# Tuning a minibinder against indolepyruvate oxidoreductase subunit beta

A leucine sitting right beside an arginine on a target helix sums up this site: greasy surface with charge close at hand. The target is the beta subunit of indolepyruvate oxidoreductase from Eubacteriales, possibly just one domain of it, and the design is a 65-residue helical minibinder. All structures and outcomes here are computed predictions, and none comes from a binding experiment.

Target sequence: MVKSIVIAGVGGQGTLLASRLIGEAATSKGYDVKVSEVHGMAQRGGSVITYVRYGDEVISPIIPLGEADVLIAFEQLEALRWIKYLKKGGLLISSTQKIDPMPVITSKMQYPDDIIDILSTRVDNCIFIDALSLAIKAGSSKAVNSVLIGRMAKDSDIDKDTWINALKKVAPLKFIDLNIIAFELGYNFS

Starting binder: QEPLFFLLMFIPGAKKVIKALFTKKDPTKEDIKKTVKDLKKEVPELTEEDQQSLYEQFKEYEGIQ

At the outset, the binder's first helix lays F6 against target L77, L80 and R81, and F10 against the target loop running from P101 to P112. Its second helix brings K15 and K19 to target D114, and F22 and T23 to target I118. From the fourth helix, Y61 and E62 reach target R122.

Every change below is made in the binder, and each mutant is built on and compared with the incumbent, the best design so far.

## 1. Y61R

With Y61R in helix 4, predicted affinity is far lower. The tyrosine hydrogen-bonds to the backbone of target L80 and rests against target R122. The mutant cannot be placed reliably on the target, so its contacts are unknown. A likely problem is that arginine removes the ring while bringing a positive charge next to another one. The starting design stays.

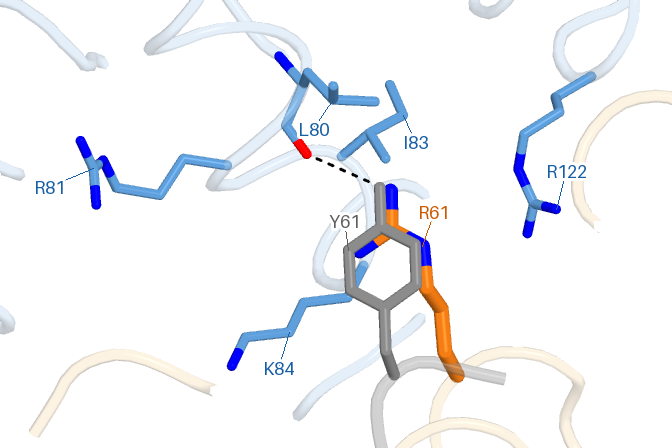
Y61R near target L80, R81, I83, K84 and R122, with the old side chain in gray, the new one in orange and target residues in blue. In every panel, a dashed line is a polar contact in that particular model; the discussion ignores those that don't recur across predictions.

## 2. Y61V

Y61V underperforms in silico, though less severely than the arginine. Again there is no dependable model of the complex. Valine adds no charge, which may explain the milder loss, but it is short and has no hydroxyl to offer the backbone of target L80. Y61 is kept.

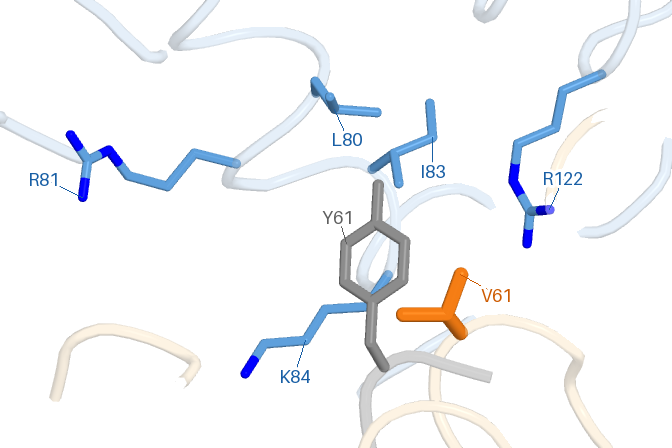
Y61V, shown with target L80, R81, I83, K84 and R122.

## 3. F10D and Y61E

Combining F10D in helix 1 with Y61E in helix 4 sends predicted affinity sharply lower. Binder F10 nestles among target L77, P101, I105, M109, Y111 and P112, and its backbone hydrogen-bonds to that of target Q110. The mutant's binding geometry is uncertain. Carboxylates are costly to pull out of water and probably make poor substitutes for these rings, but the loss cannot be divided between the changes. Neither is retained.

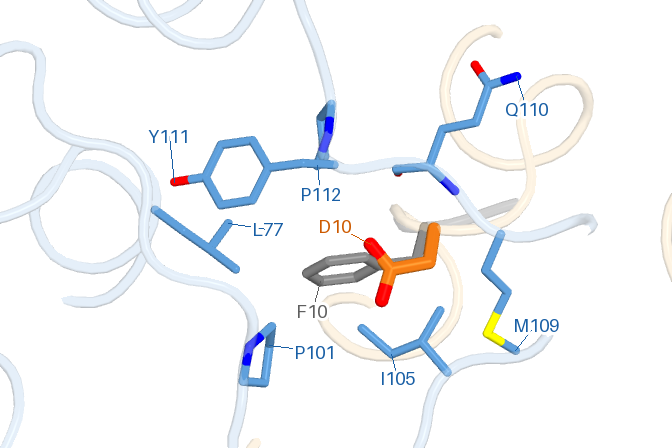
F10D laid onto the earlier design's pose, among target L77, P101, I105, M109, Y111 and P112.

## 4. F6V

F6V, in helix 1, outperforms the starting design in silico and becomes the incumbent. Valine keeps the phenylalanine's contacts with target L77 and R81 but lets go of L80. Binder F5 and M9 now touch that leucine, and F22 leans on target R122, while Y61 loses its hydrogen bond. One reading is that a smaller side chain lets its neighbours settle closer to the target.

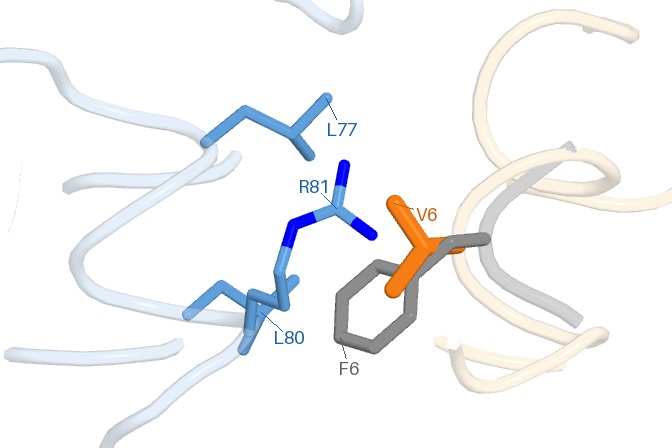
F6V beside target L77, L80 and R81.

## 5. F10M

Predicted affinity is lower with F10M in helix 1. Methionine preserves the backbone hydrogen bond to target Q110 and still meets P101, M109 and P112. It trades packing against target L77, Q110 and Y111 for P103 and V104, and binder I11 picks up target M109. A flexible chain apparently fills this spot less well than a flat, rigid ring, even though both are hydrophobic. F10 stays.

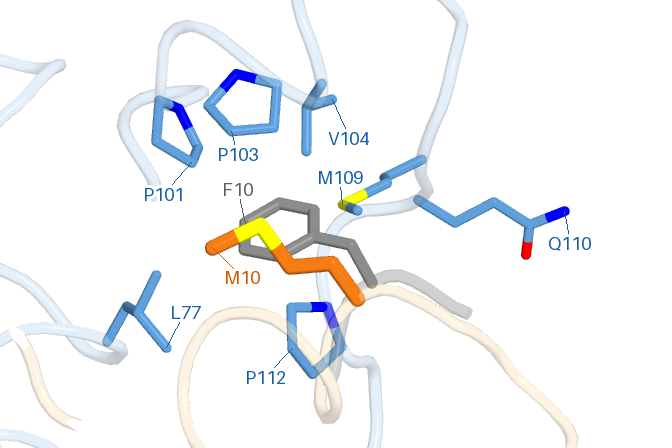
F10M with target L77, P101, P103, V104, M109, Q110 and P112.

## 6. V6I

V6I gives higher predicted affinity and is carried forward. The extra carbon at this helix 1 position restores contact with target L80 while keeping L77 and R81. Elsewhere, binder K15 gains packing against target D114. Phenylalanine touches the same target residues as isoleucine yet trails even valine, so shape seems to matter: a compact, branched side chain may reach the leucine without the bulk of a ring.

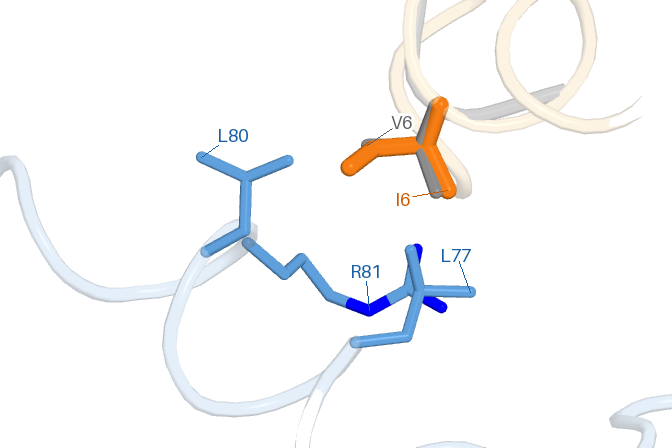
V6I against target L77, L80 and R81.

## 7. K15G

The helix 2 mutant K15G underperforms in silico. Lysine lies against target P112 and D114 and forms salt bridges with D113 and D114. Glycine makes no lasting contact, and binder M9 also slips off target L80. The missing side chain is the simplest explanation, although glycine's tendency to loosen helices could contribute. The incumbent stands.

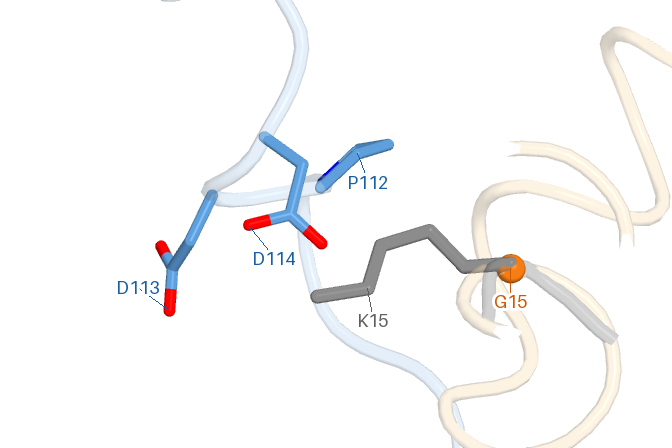
K15G opposite target P112, D113 and D114.

## 8. K19R and T23I

Together, K19R and T23I in helix 2 outperform the incumbent in silico, and both are adopted. Arginine keeps the lysine's salt bridges to target D114 and D117 and its contact with I118, though it no longer packs against D114. Threonine touches only target T121, whereas isoleucine also reaches I118. Binder F10 adds target V104 as well. Better hydrophobic coverage with the charge pairing intact is a plausible reason, but neither change is tested alone.

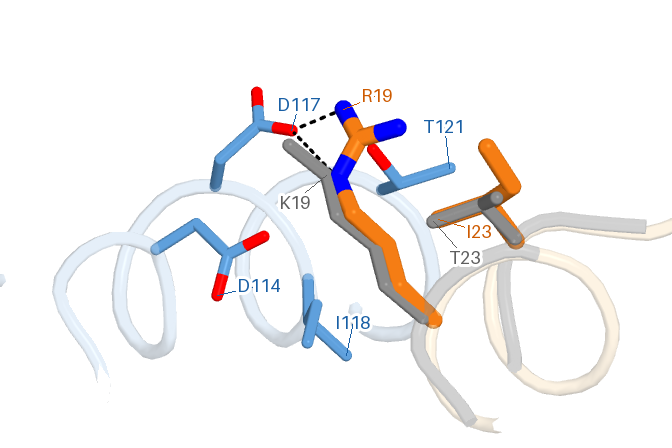
K19R and T23I along target D114, D117, I118 and T121.

## 9. E60D and E62Y

For the helix 4 pair E60D and E62Y, predicted affinity is much lower. In the incumbent, E60 touches target L65 and forms a salt bridge with K84, while E62 pairs with target R122. No trustworthy pose emerges for the mutant. Aspartate may be too short to reach its partner, and tyrosine lacks the charge altogether. Either could be responsible, and both glutamates remain.

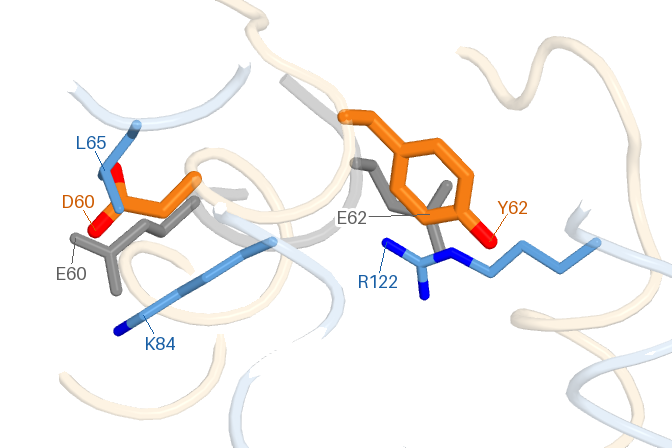
E60D and E62Y near target L65, K84 and R122.

## 10. R19D and I23V

The mutant carrying R19D and I23V in helix 2 underperforms by a wide margin in silico and is dropped. Binder R19 pairs with target D114 and D117, and I23 covers target I118 and T121. Where the replacements would sit is unresolved. An aspartate facing other aspartates makes repulsion the natural suspect, though the shorter valine may also give up useful packing.

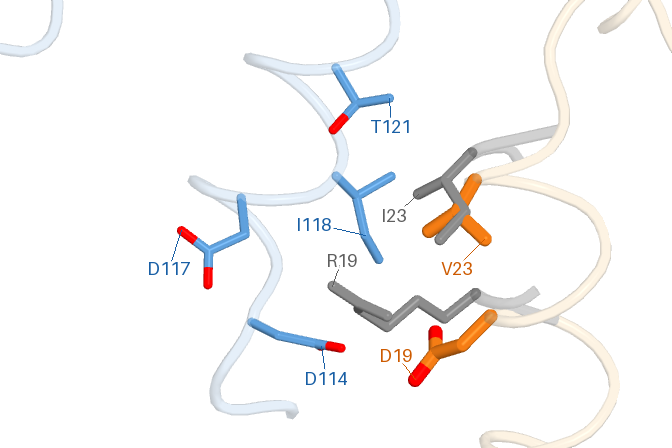
R19D and I23V with target D114, D117, I118 and T121.

## 11. F22Y and I23E

F22Y plus I23E, also in helix 2, leaves predicted affinity far lower. Phenylalanine contacts target L80, I118 and R122, with a backbone hydrogen bond to R122, but tyrosine holds only I118. Glutamate keeps target T121 and loses I118.

The effects spread along the binder. M9 gains target I118, but F10 loses its backbone bond to target Q110, P12 parts from that same residue, and K15 stops packing against target P112. Polar groups on this hydrophobic patch may shift the whole binder, though the two changes cannot be judged separately. Neither is kept.

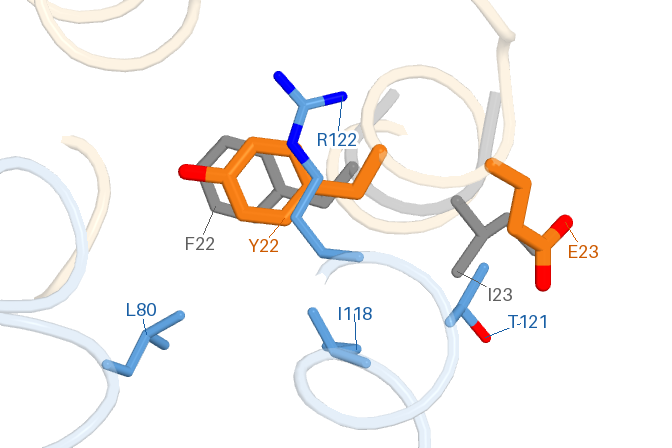
F22Y and I23E facing target L80, I118, T121 and R122.

## 12. L4D and K15H

Predicted affinity is higher with L4D, in the loop before helix 1, and K15H, in helix 2, so this mutant takes over. Leucine has no stable target contact, while aspartate forms a salt bridge with target R81 in place of the one from binder E2. Histidine exchanges the lysine's salt bridges and packing for a hydrogen bond to target D114.

Meanwhile, binder L7 meets target P101, and Y61 both packs against target L80 and regains its hydrogen bond there. Binder M9 draws back from target L80 and P112. With gains and losses this mixed, the contacts do not reveal which change helps.

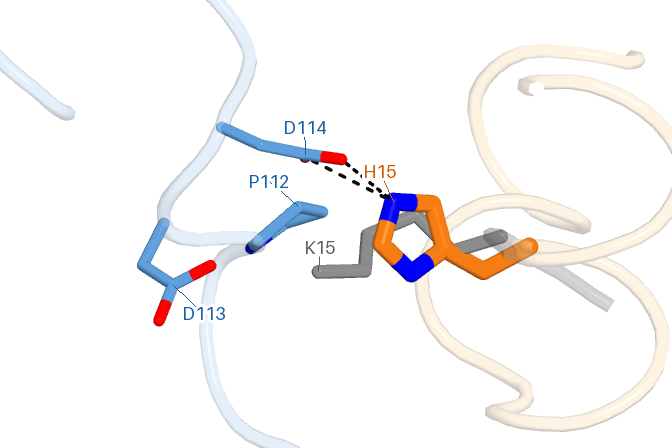
K15H next to target P112, D113 and D114.

## 13. M9I and F10I

Making both M9I and F10I in helix 1 yields a mutant that underperforms heavily in silico. Binder M9 only grazes the target, whereas F10 is surrounded by target L77, P101, V104 and the stretch from M109 to P112. The mutant has no reliable docked arrangement. Losing the ring seems the likelier cause, given the F10M result, but M9I may share the blame. Both changes are discarded.

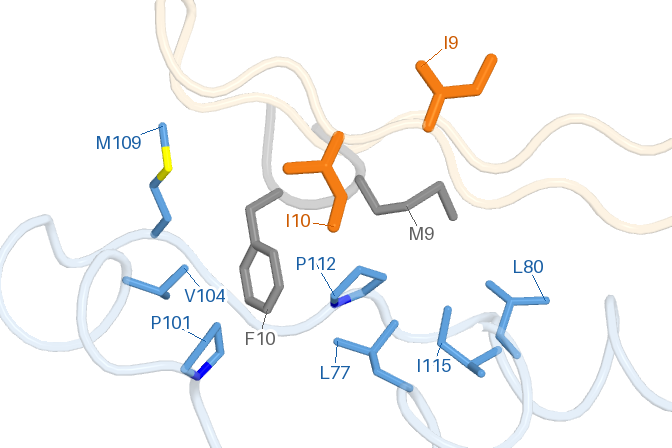
M9I and F10I overlaid on the earlier design's pose, with target L77, L80, P101, V104, M109, P112 and I115.

## 14. F22E

F22E alone makes predicted affinity much lower. This helix 2 phenylalanine spans target L80 and I118, and its backbone hydrogen-bonds to target R122. The glutamate version cannot be positioned with confidence. Presumably a charge is poorly tolerated between those aliphatic side chains, even with an arginine nearby. F22 is retained.

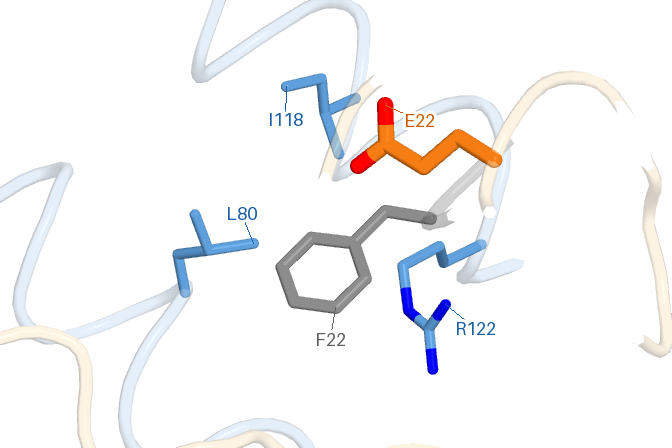
F22E placed on the earlier design's pose, beside target L80, I118 and R122.

## 15. F10W

In silico, F10W greatly underperforms the incumbent. Phenylalanine fits between target L77 and the P101 to P112 loop, while the tryptophan mutant yields no convincing complex. Aromatic character alone appears insufficient at this helix 1 position, and the larger indole may simply not fit. The phenylalanine stays.

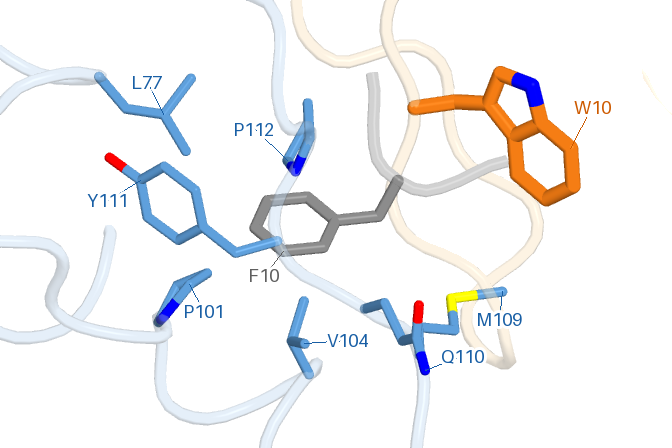
F10W superimposed on the earlier design's pose, amid target L77, P101, V104, M109, Y111 and P112.

## 16. H15Y

With H15Y in helix 2, predicted affinity is essentially unchanged. Histidine hydrogen-bonds to target D114, while tyrosine bonds to that residue's backbone and rests on target P112 and I118. Binder M9 regains target L80, and F10 and P12 recover their lost links to target Q110. In exchange, binder R19 loses its salt bridge to target D114, and I23 leaves target T121. These shifts may cancel out, and the incumbent keeps H15.

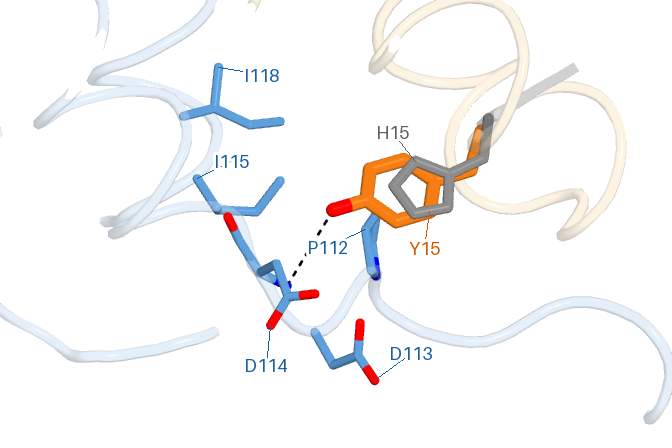
H15Y with target P112, D113, D114, I115 and I118.

## The best design and what this target wants

The best design overall is mutant 12, which differs from the start by L4D, F6I, K15H, K19R and T23I. Its predicted affinity is far higher than the starting design's, and its interface is modelled with confidence.

Final binder: QEPDFILLMFIPGAHKVIRALFIKKDPTKEDIKKTVKDLKKEVPELTEEDQQSLYEQFKEYEGIQ

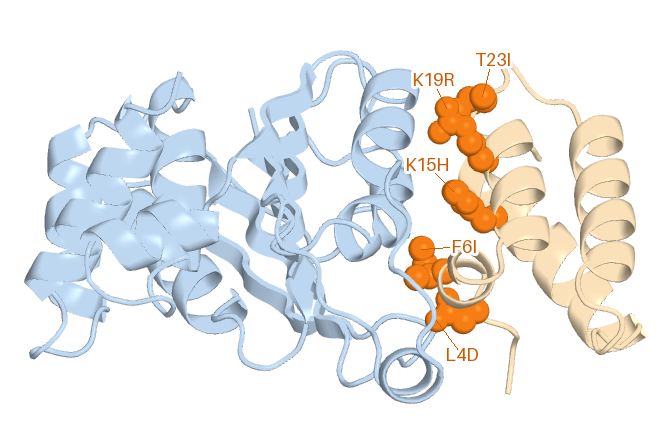
The whole final complex, with the target in pale blue, the binder in pale orange and side chains that differ from the start as orange spheres.

The predictions favor an interface carried by three binder aromatics: F10 against the target's P101 to P112 loop, F22 across target L80 and I118, and Y61 among target L80, I83, K84 and R122, hydrogen-bonded to the L80 backbone. Beside them, isoleucine does best of the residues tried at binder position 6. It also appears to suit position 23, although that evidence comes from paired changes.

Around this core, the predictions favor complementary charge. Binder D4, E60 and E62 face target R81, K84 and R122 respectively, and binder R19 faces target D114, though none of these is tested in isolation. Binder position 15 seems to need a side chain that can make a polar contact with target D114, with histidine and tyrosine doing about equally well.

The changes to avoid, by these predictions, are charged residues at the aromatic positions, methionine or tryptophan at 10, valine at 61 and glycine at 15. Acids at 19 or 23 and the joint replacement of E60 and E62 also look risky, as each appears in a mutant with far lower predicted affinity.